The target was a DUF4274 domain-containing protein from Gammaproteobacteria, possibly a single domain of the full protein.

Target sequence: MTLFIHVPRDATPETLWHMCLDYNWDDGFAFPQAIADHPNCDLAVALELFWLSNAISIYLGEVSNGAYNADWRCFCSSITQRILSGHYVQGATSFQVPLTKVQIYKYRKLGVPSLLLGGSWSV

The starting design, a 67-residue minibinder: GLLDRARYSMSLYNLAAARDPEEVEELMRRAVRKARRSPAIREKLRAMLRENPQKRELYERVRRELA

Co-folded model of the target and the binder:
Amino acid sequence: MTLFIHVPRDATPETLWHMCLDYNWDDGFAFPQAIADHPNCDLAVALELFWLSNAISIYLGEVSNGAYNADWRCFCSSITQRILSGHYVQGATSFQVPLTKVQIYKYRKLGVPSLLLGGSWSV
Amino acid sequence: GLLDRARYSMSLYNLAAARDPEEVEELMRRAVRKARRSPAIREKLRAMLRENPQKRELYERVRRELA
């Protein structure tokens, strides 16, 4: 199918979220980057991108560097930095982390910030 | 769930890191199927195989099985 999915300028966070779920990530990172750069991309959509891209594996240093995966590593580093620095605001949609309680506990023990695990801000 | 969708949607990238033999084979099957539908994915798969030659034999077997 097409490699270039158009992202409407007026897409809501919910629409952006559904587009992420339908995307085949082996087609590359131009489309996910367009979502991440979209003015309506909120924290929930950004977290969806983080987990769908398997950025957790890159964050934990579990991925070997290679020329073939440089685009993946670049996207994941960027979205992670944006999330943790507060670039994205909390919208009306809340993110449901796709993890069991045991997995969340394990990631917390590994030092993964609560924000990436779907935790709310302390305020 | 979402992690399963990420695993299958990212088959090409997850393939290089996978260690479980059954997972490696499933990911290779998915990557080969996608490569048949997309020249861009095919070139990326070739790049991965150049950097991960230990997976070339599996690639050839899977390619023939899915022919």
């Amino acid at each position: 199918m097409t490699l270039f999915i158009h992202v409407p300028r007026d897409a809501t966070p919910e629409t952006l979220w559904h587009m992420c779920l339908d995307y085949n990530w082996d087609d590359g990172f131009a489309f996910p980057q367009a979502i991440a750069d979209h003015p309506n991309c909120d924290l929930a959509v950004a977290l969806e991108l983080f987990w769908l891209s398997n950025a957790i594996s890159i964050y934990l240093g579990e991925v070997s560097n290679g020329a073939y995966n440089a685009d993946w590593r670049c996207f994941c580093s960027s979205i992670t930095q944006r999330i943790l620095s507060g670039h994205y605001v909390q919208g009306a949609t809340s993110f449901q982390v796709p993890l069991t309680k045991v997995q969340i506990y394990k990631y917390r023990k590994l030092g993964v910030p609560s924000l990436l695990l779907g935790g709310s801000w302390s305020v | 769930g979402l992690l399963d969708r990420a695993r299958y949607s990212m088959s090409l990238y997850n393939l290089a890191a996978a260690r479980d033999p059954e997972e490696v084979e499933e990911l290779m099957r998915r990557a080969v199927r996608k490569a048949r539908r997309s020249p861009a994915i095919r070139e990326k798969l070739r790049a991965m195989l150049r950097e991960n030659p230990q997976k070339r034999e599996l690639y050839e077997r899977v390619r023939r099985e899915l022919a």

The site on the target combined an aromatic patch (W25, F29, W72), the acidic residues D26 and D71, a stretch around L52 and N54, and a loop bearing Y68. All structures and binding effects described here were computed, and none were measured. Substitutions are always in the binder. Each candidate was built from and compared with the template, the best design at that point.

## Candidate 1: K44R

For the K44R variant, predicted binding stayed about the same. Binder K44, in helix 4, formed a salt bridge with target D71. Arginine kept the charge and the bridge and added a hydrogen bond to the target backbone at D26, without evident benefit. The template was unchanged.

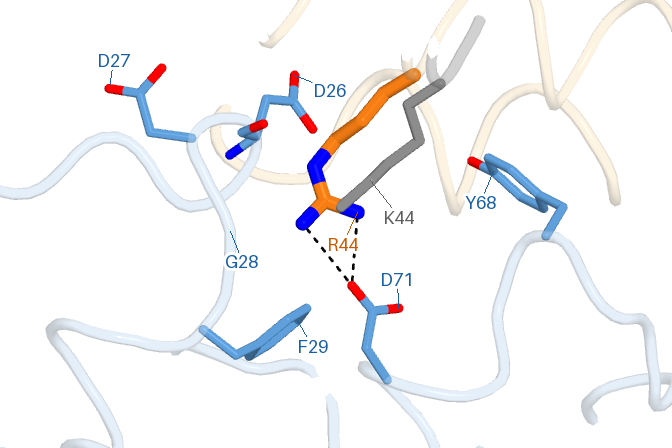
K44R near target D26 and D71, with the old side chain in gray, the new one in orange and target residues in blue. Only one of the repeated predictions is pictured each time, with dashes for its possible hydrogen bonds; some don't hold up in repeat predictions, and the text doesn't count them.

## Candidate 2: A6G/K44E

Computed for A6G/K44E: weaker binding, with no reliable placement on the target. Binder A6, in helix 1, had rested against target L52. Glycine removes that methyl group and can loosen a helix, while glutamate at 44 would face the like-charged target D71. Either could have contributed, and both were dropped.

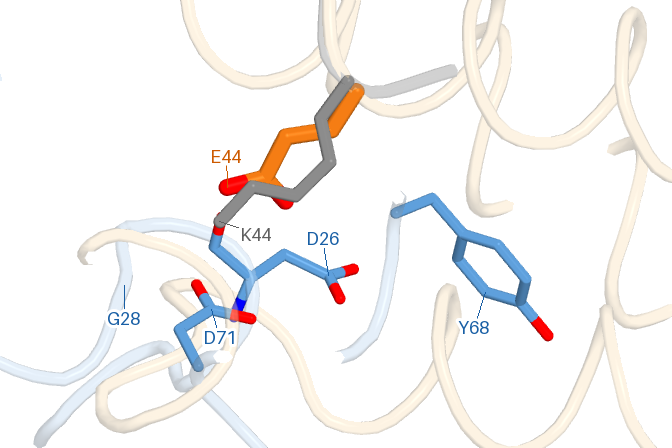
K44E, overlaid on the template's pose, near target D26 and D71.

## Candidate 3: M10F/L12D

The M10F/L12D variant seemed, in the model, to bind less strongly than the template, and its pose was uncertain. Binder M10, in the loop between helices 1 and 2, had nestled among target W25, F29, S53 and W72, where a rigid ring might fit less well. Binder L12 had hydrogen-bonded through its backbone to target D26, which an aspartate could repel. Neither was kept.

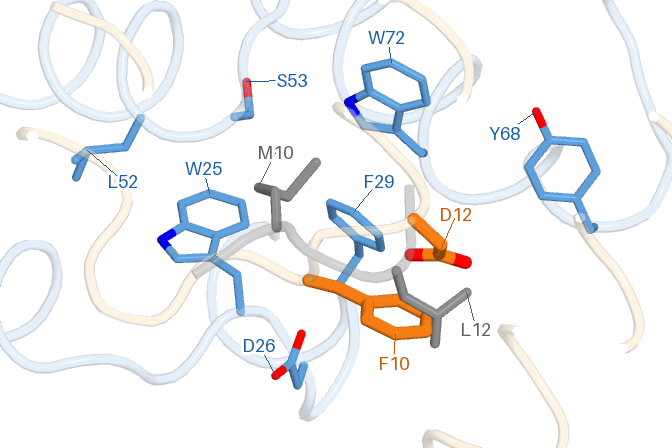
M10F/L12D with target W25, D26, F29 and W72.

## Candidate 4: A17I

Versus the template, A17I was predicted to bind better. Binder A17, in helix 2, had no consistent contact with the target, whereas isoleucine reached target V63. The larger side chain probably helped by burying more nonpolar surface. This candidate became the template.

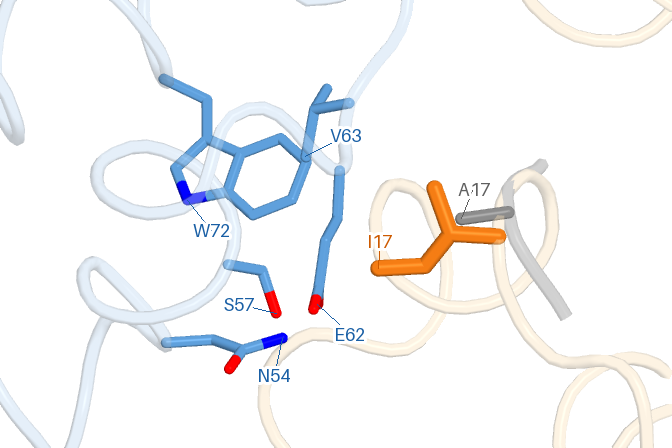
A17I near target V63 and W72.

## Candidate 5: L2Y/K44I

For the L2Y/K44I variant, predicted binding deteriorated sharply, and no dependable pose emerged. Binder L2, in the N-terminal loop, had touched target L52 and P98, and tyrosine is bulkier and more polar. Isoleucine at 44 could not form the salt bridge to target D71. The two effects could not be separated, and the template stood.

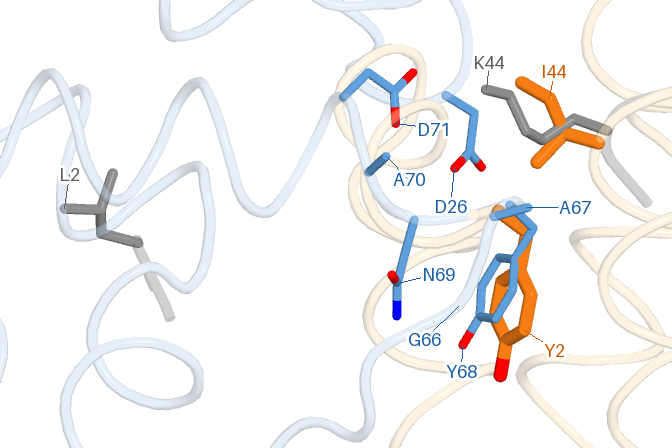
L2Y/K44I, overlaid on the template's pose, with target D26, Y68 and D71.

## Candidate 6: S9P/M10F

Computed for S9P/M10F: weaker binding, without a settled pose. Binder S9, at the end of helix 1, had hydrogen-bonded to the target backbone at Y23, W25 and D26. Proline has neither a hydroxyl nor a backbone NH to donate. M10F again came with a second substitution, so its own effect remained unknown. The pair was discarded.

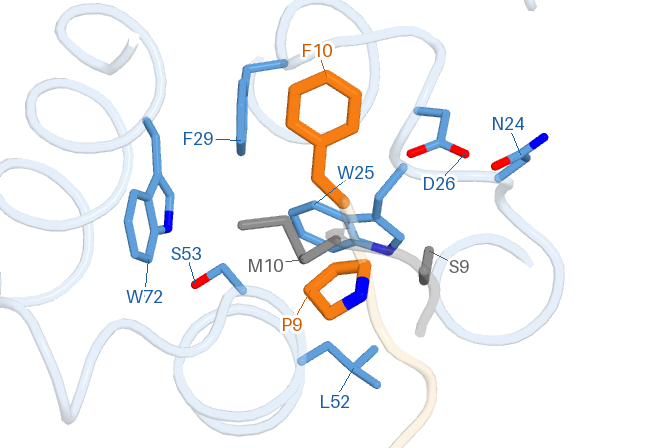
S9P/M10F with target W25, D26 and F29.

## Candidate 7: K34D/E51T

The K34D/E51T variant appeared to bind far less strongly than the template, and the model could not place it reliably. Binder K34, in helix 3, had hydrogen-bonded to target N24 and paired with D26, an attraction that aspartate would turn into repulsion. Binder E51, in helix 4, had hydrogen-bonded to the target backbone at A67 and Y68, perhaps beyond threonine's reach. Both were dropped.

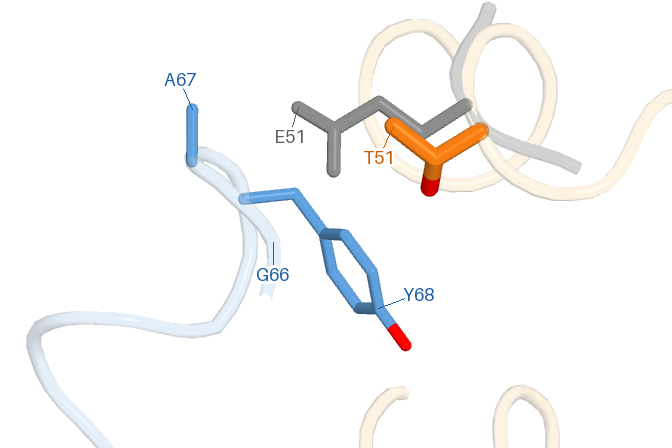
E51T, overlaid on the template's pose, beside target G66, A67 and Y68.

## Candidate 8: S9W/M10W

Versus the template, S9W/M10W was predicted to bind far worse, with no trustworthy pose. The binder lost the S9 hydroxyl that met the target backbone and the flexible M10 that fitted among the target's aromatic rings. Adjacent tryptophans were plausibly too bulky for this close approach. The template stayed.

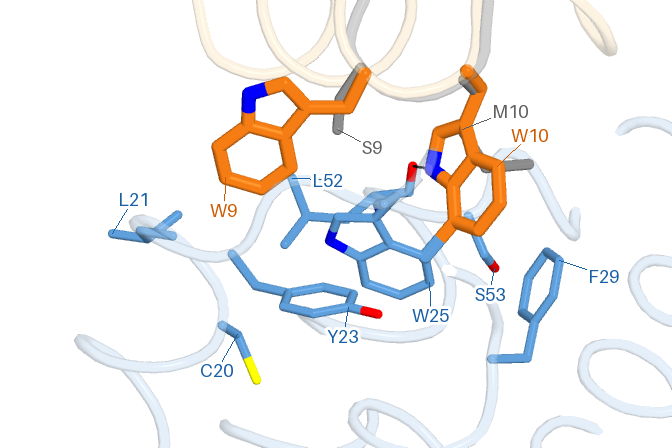
S9W/M10W with target Y23, W25 and F29.

## Candidate 9: D4L/Y13H

For the D4L/Y13H variant, predicted binding improved. Binder position 4, in the N-terminal loop, made no consistent target contact with either residue. In helix 2, H13 kept the tyrosine's contacts with target F29, Y68, N69 and W72 but lost its hydrogen bond to D71. Binder K44 also left D71, bonding instead to the target backbone at D26. These contacts did not explain the gain, though they suggested that D71 was dispensable. Both substitutions entered the template.

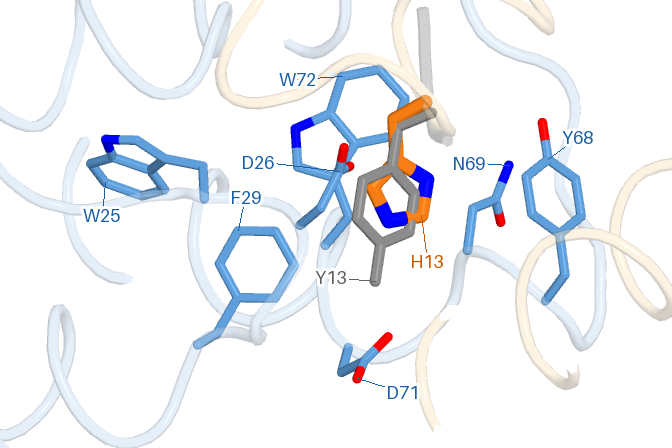
Y13H among target F29, Y68, D71 and W72.

## Candidate 10: L12F

Computed for L12F: weaker binding to the target. Near the start of binder helix 2, phenylalanine still touched target D26, but the backbone hydrogen bond that L12 had made to it disappeared. Binder E51 also lost contact with target A67. The ring may have nudged the helix out of position, and leucine was retained.

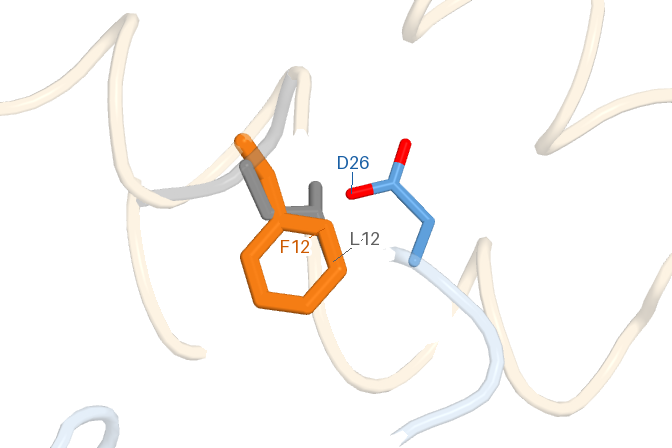
L12F beside target D26.

## Candidate 11: N14E/M48W

The N14E/M48W variant was modelled as binding much less strongly than the template, and its placement was unresolved. Binder N14, in helix 2, had hydrogen-bonded to target N54, and M48, in helix 4, had lain against target Y68. Glutamate adds length and charge and loses the amide donor, while tryptophan might crowd Y68. Neither was carried forward.

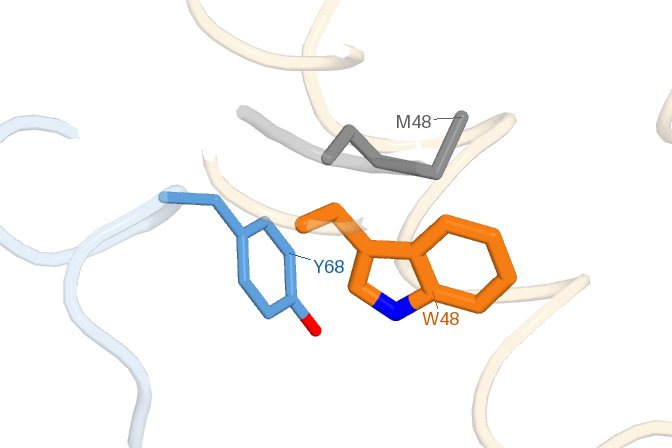
M48W beside target Y68.

## Candidate 12: A16V/E51I

Versus the template, A16V/E51I was expected to bind far worse, and it found no convincing pose. Binder A16, in helix 2, had sat against target Y68, where a branched valine might lack room. Isoleucine at 51 could not reproduce the glutamate's hydrogen bonds to the target loop. Both were set aside.

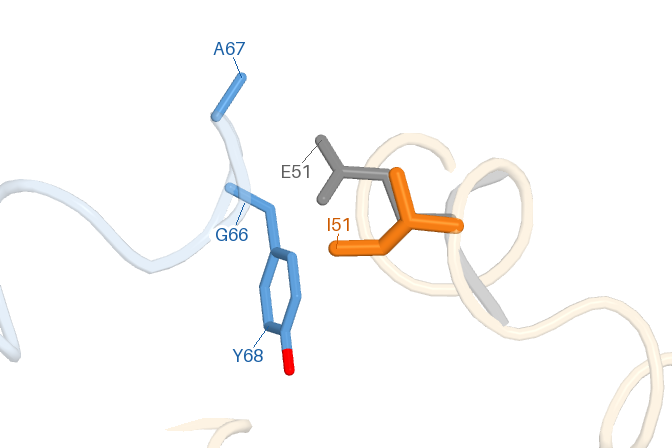
E51I, overlaid on the template's pose, beside target G66, A67 and Y68.

## Candidate 13: L12Q/E51N

For the L12Q/E51N variant, predicted binding fell steeply, leaving the pose in doubt. Glutamine replaced the nonpolar binder side chain lying against target D26. Asparagine at 51 could still form hydrogen bonds, but is shorter than glutamate and uncharged. Every E51 replacement had now accompanied a large predicted loss, though none was tested alone. The template was unchanged.

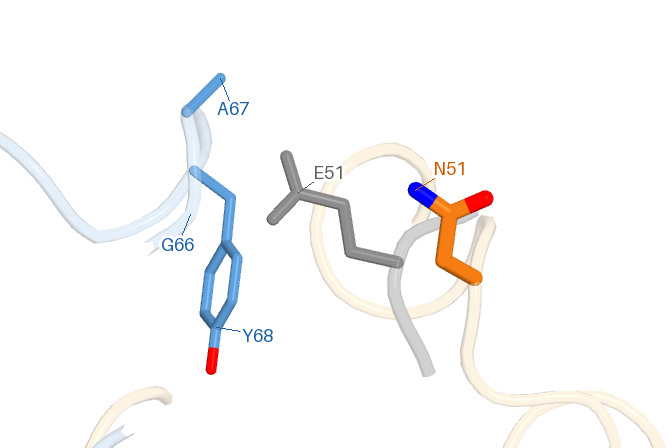
E51N, overlaid on the template's pose, next to target G66, A67 and Y68.

## Candidate 14: R7Q

Computed for R7Q: much tighter binding to the target. Binder R7, in helix 1, had only grazed target N54. Glutamine hydrogen-bonded to N54 and to the target backbone at W51, and lay against L52. Its shorter, neutral side chain apparently suited these polar partners.

The binder's N-terminus also rearranged: L4 met target W51 and P98, while L3 left P98, A6 left L52, and S9 lost its backbone bond to D26. This candidate became the template.

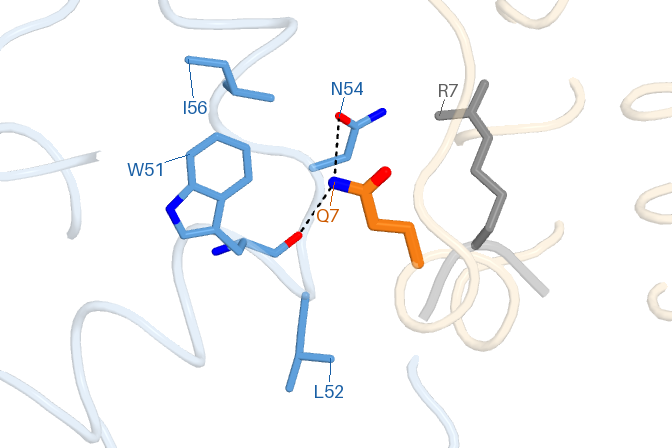
R7Q with target W51, L52 and N54.

## Candidate 15: Q7F

The Q7F variant seemed, by prediction, to bind far less strongly than the template. Phenylalanine could not make the glutamine's hydrogen bonds and only brushed target N54. Binder L3 took over from L4 at target W51 and P98. Together with the arginine result, this suggested that position 7 needed a polar group of suitable reach. Q7 was kept.

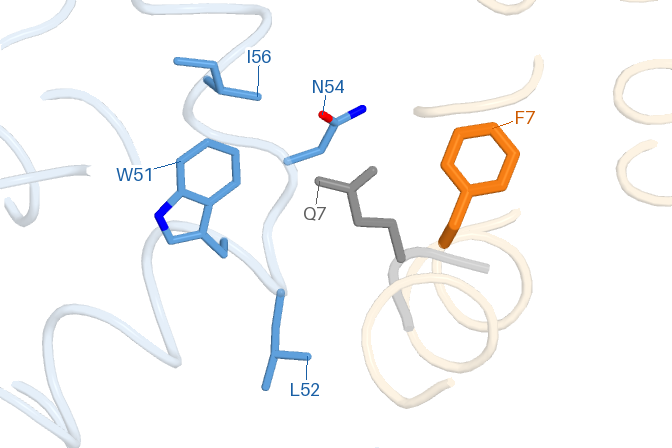
Q7F with target W51, L52 and N54.

## Candidate 16: L12I/K44R

Versus the template, L12I/K44R was predicted to bind better. Binder I12 preserved both the backbone hydrogen bond and the side-chain contact with target D26. R44 kept the lysine's bond to the target backbone at D26 and extended to that of D27, while binder E51 gained contact with target G66 and A67. K44R alone had been neutral, but on an earlier template, so credit could not be assigned. Both were carried forward.

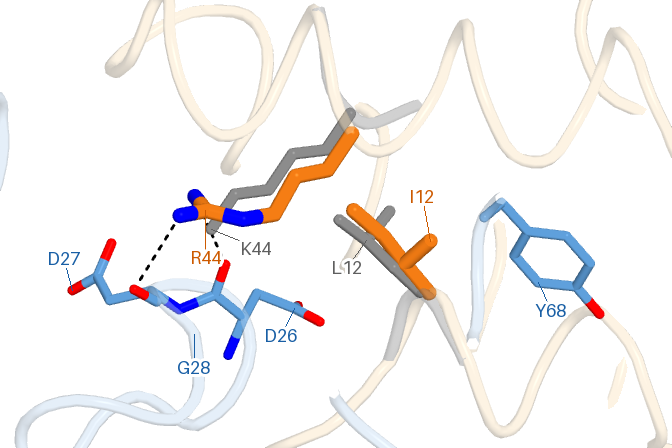
L12I/K44R near target D26, D27 and G28.

## Candidate 17: S11N

For the S11N variant, predicted binding worsened greatly. Binder S11, at the start of helix 2, had held target D26 through both backbone and side chain. Asparagine kept only the backbone bond, suggesting that the short hydroxyl had the better geometry. Binder Q7 also lost its bond to target W51, and L4 left P98 and L99. A new salt bridge from binder R44 to target D71 did not compensate. Serine stayed.

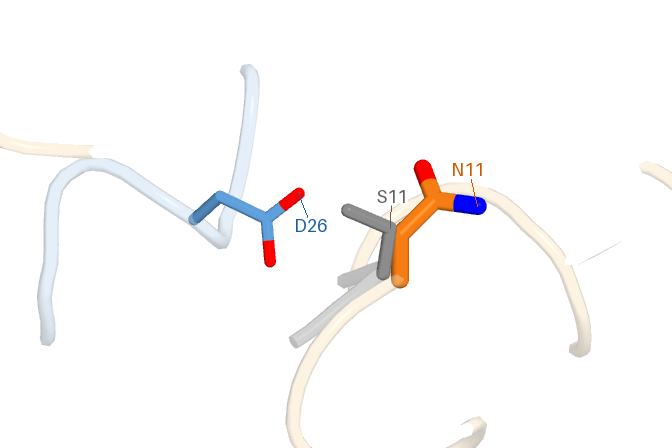
S11N beside target D26.

## Candidate 18: Q7R/H13Y

Computed for Q7R/H13Y: weaker binding to the target. Both substitutions restored starting residues. Binder Y13 hydrogen-bonded to target D71 and the Y68 backbone, but R7 made no lasting contact, forfeiting the bonds to target W51 and N54. Binder L4 also left target P98 and L99. Given candidate 14, losing glutamine was the likelier cause, although it was not isolated here. Neither was adopted.

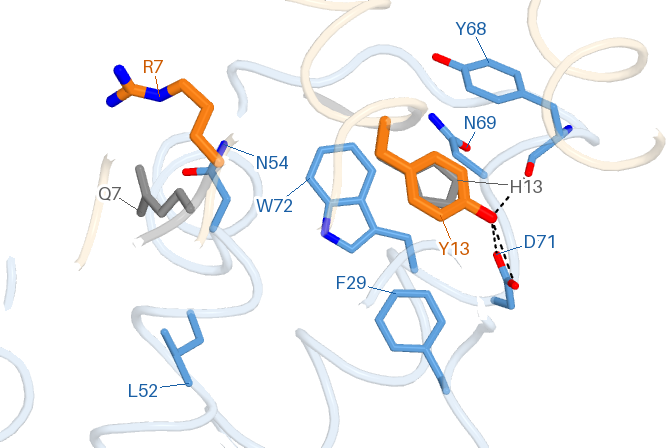
Q7R/H13Y with target N54, Y68, D71 and W72.

## What the target wants from a binder

The best design was candidate 16, carrying D4L/R7Q/L12I/Y13H/A17I/K44R. It was predicted to bind far better than the starting design, with a confidently modelled interface.

Final sequence: GLLLRAQYSMSIHNLAIARDPEEVEELMRRAVRKARRSPAIRERLRAMLRENPQKRELYERVRRELA

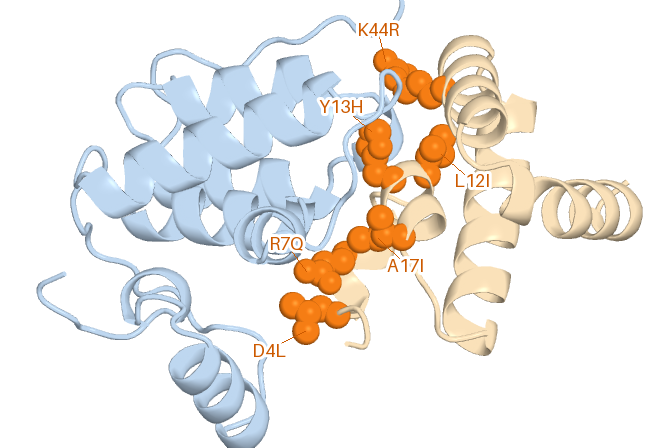
The final complex, with the target in pale blue, the binder in pale orange and side chains differing from the start as orange spheres.

The predictions favored precisely placed polar groups around a nonpolar center. Single substitutions gave the clearest evidence: glutamine at binder position 7 for target N54 and the W51 backbone, serine at 11 for target D26, and isoleucine at 17 for target V63. At 12, an aliphatic side chain preserved the backbone bond to D26.

Support for the other positions came from contacts and paired substitutions, and was less certain. Binder M10 and the H13 ring occupied the aromatic patch, small A16 and flexible M48 met target Y68, and L4 covered target P98 and L99. Binder S9 and E51 hydrogen-bonded to the target backbone, and N14 to target N54. The basic K34 and R44 suited the acidic region at target D26 and D27, whereas bonds to D71 appeared optional.

The predictions disfavored phenylalanine at binder positions 7 and 12, arginine at 7 and asparagine at 11. More tentatively, they argued against acidic residues facing target D26 or D71, proline or tryptophan at binder position 9, bulky rings at 10 and 48, and replacing E51.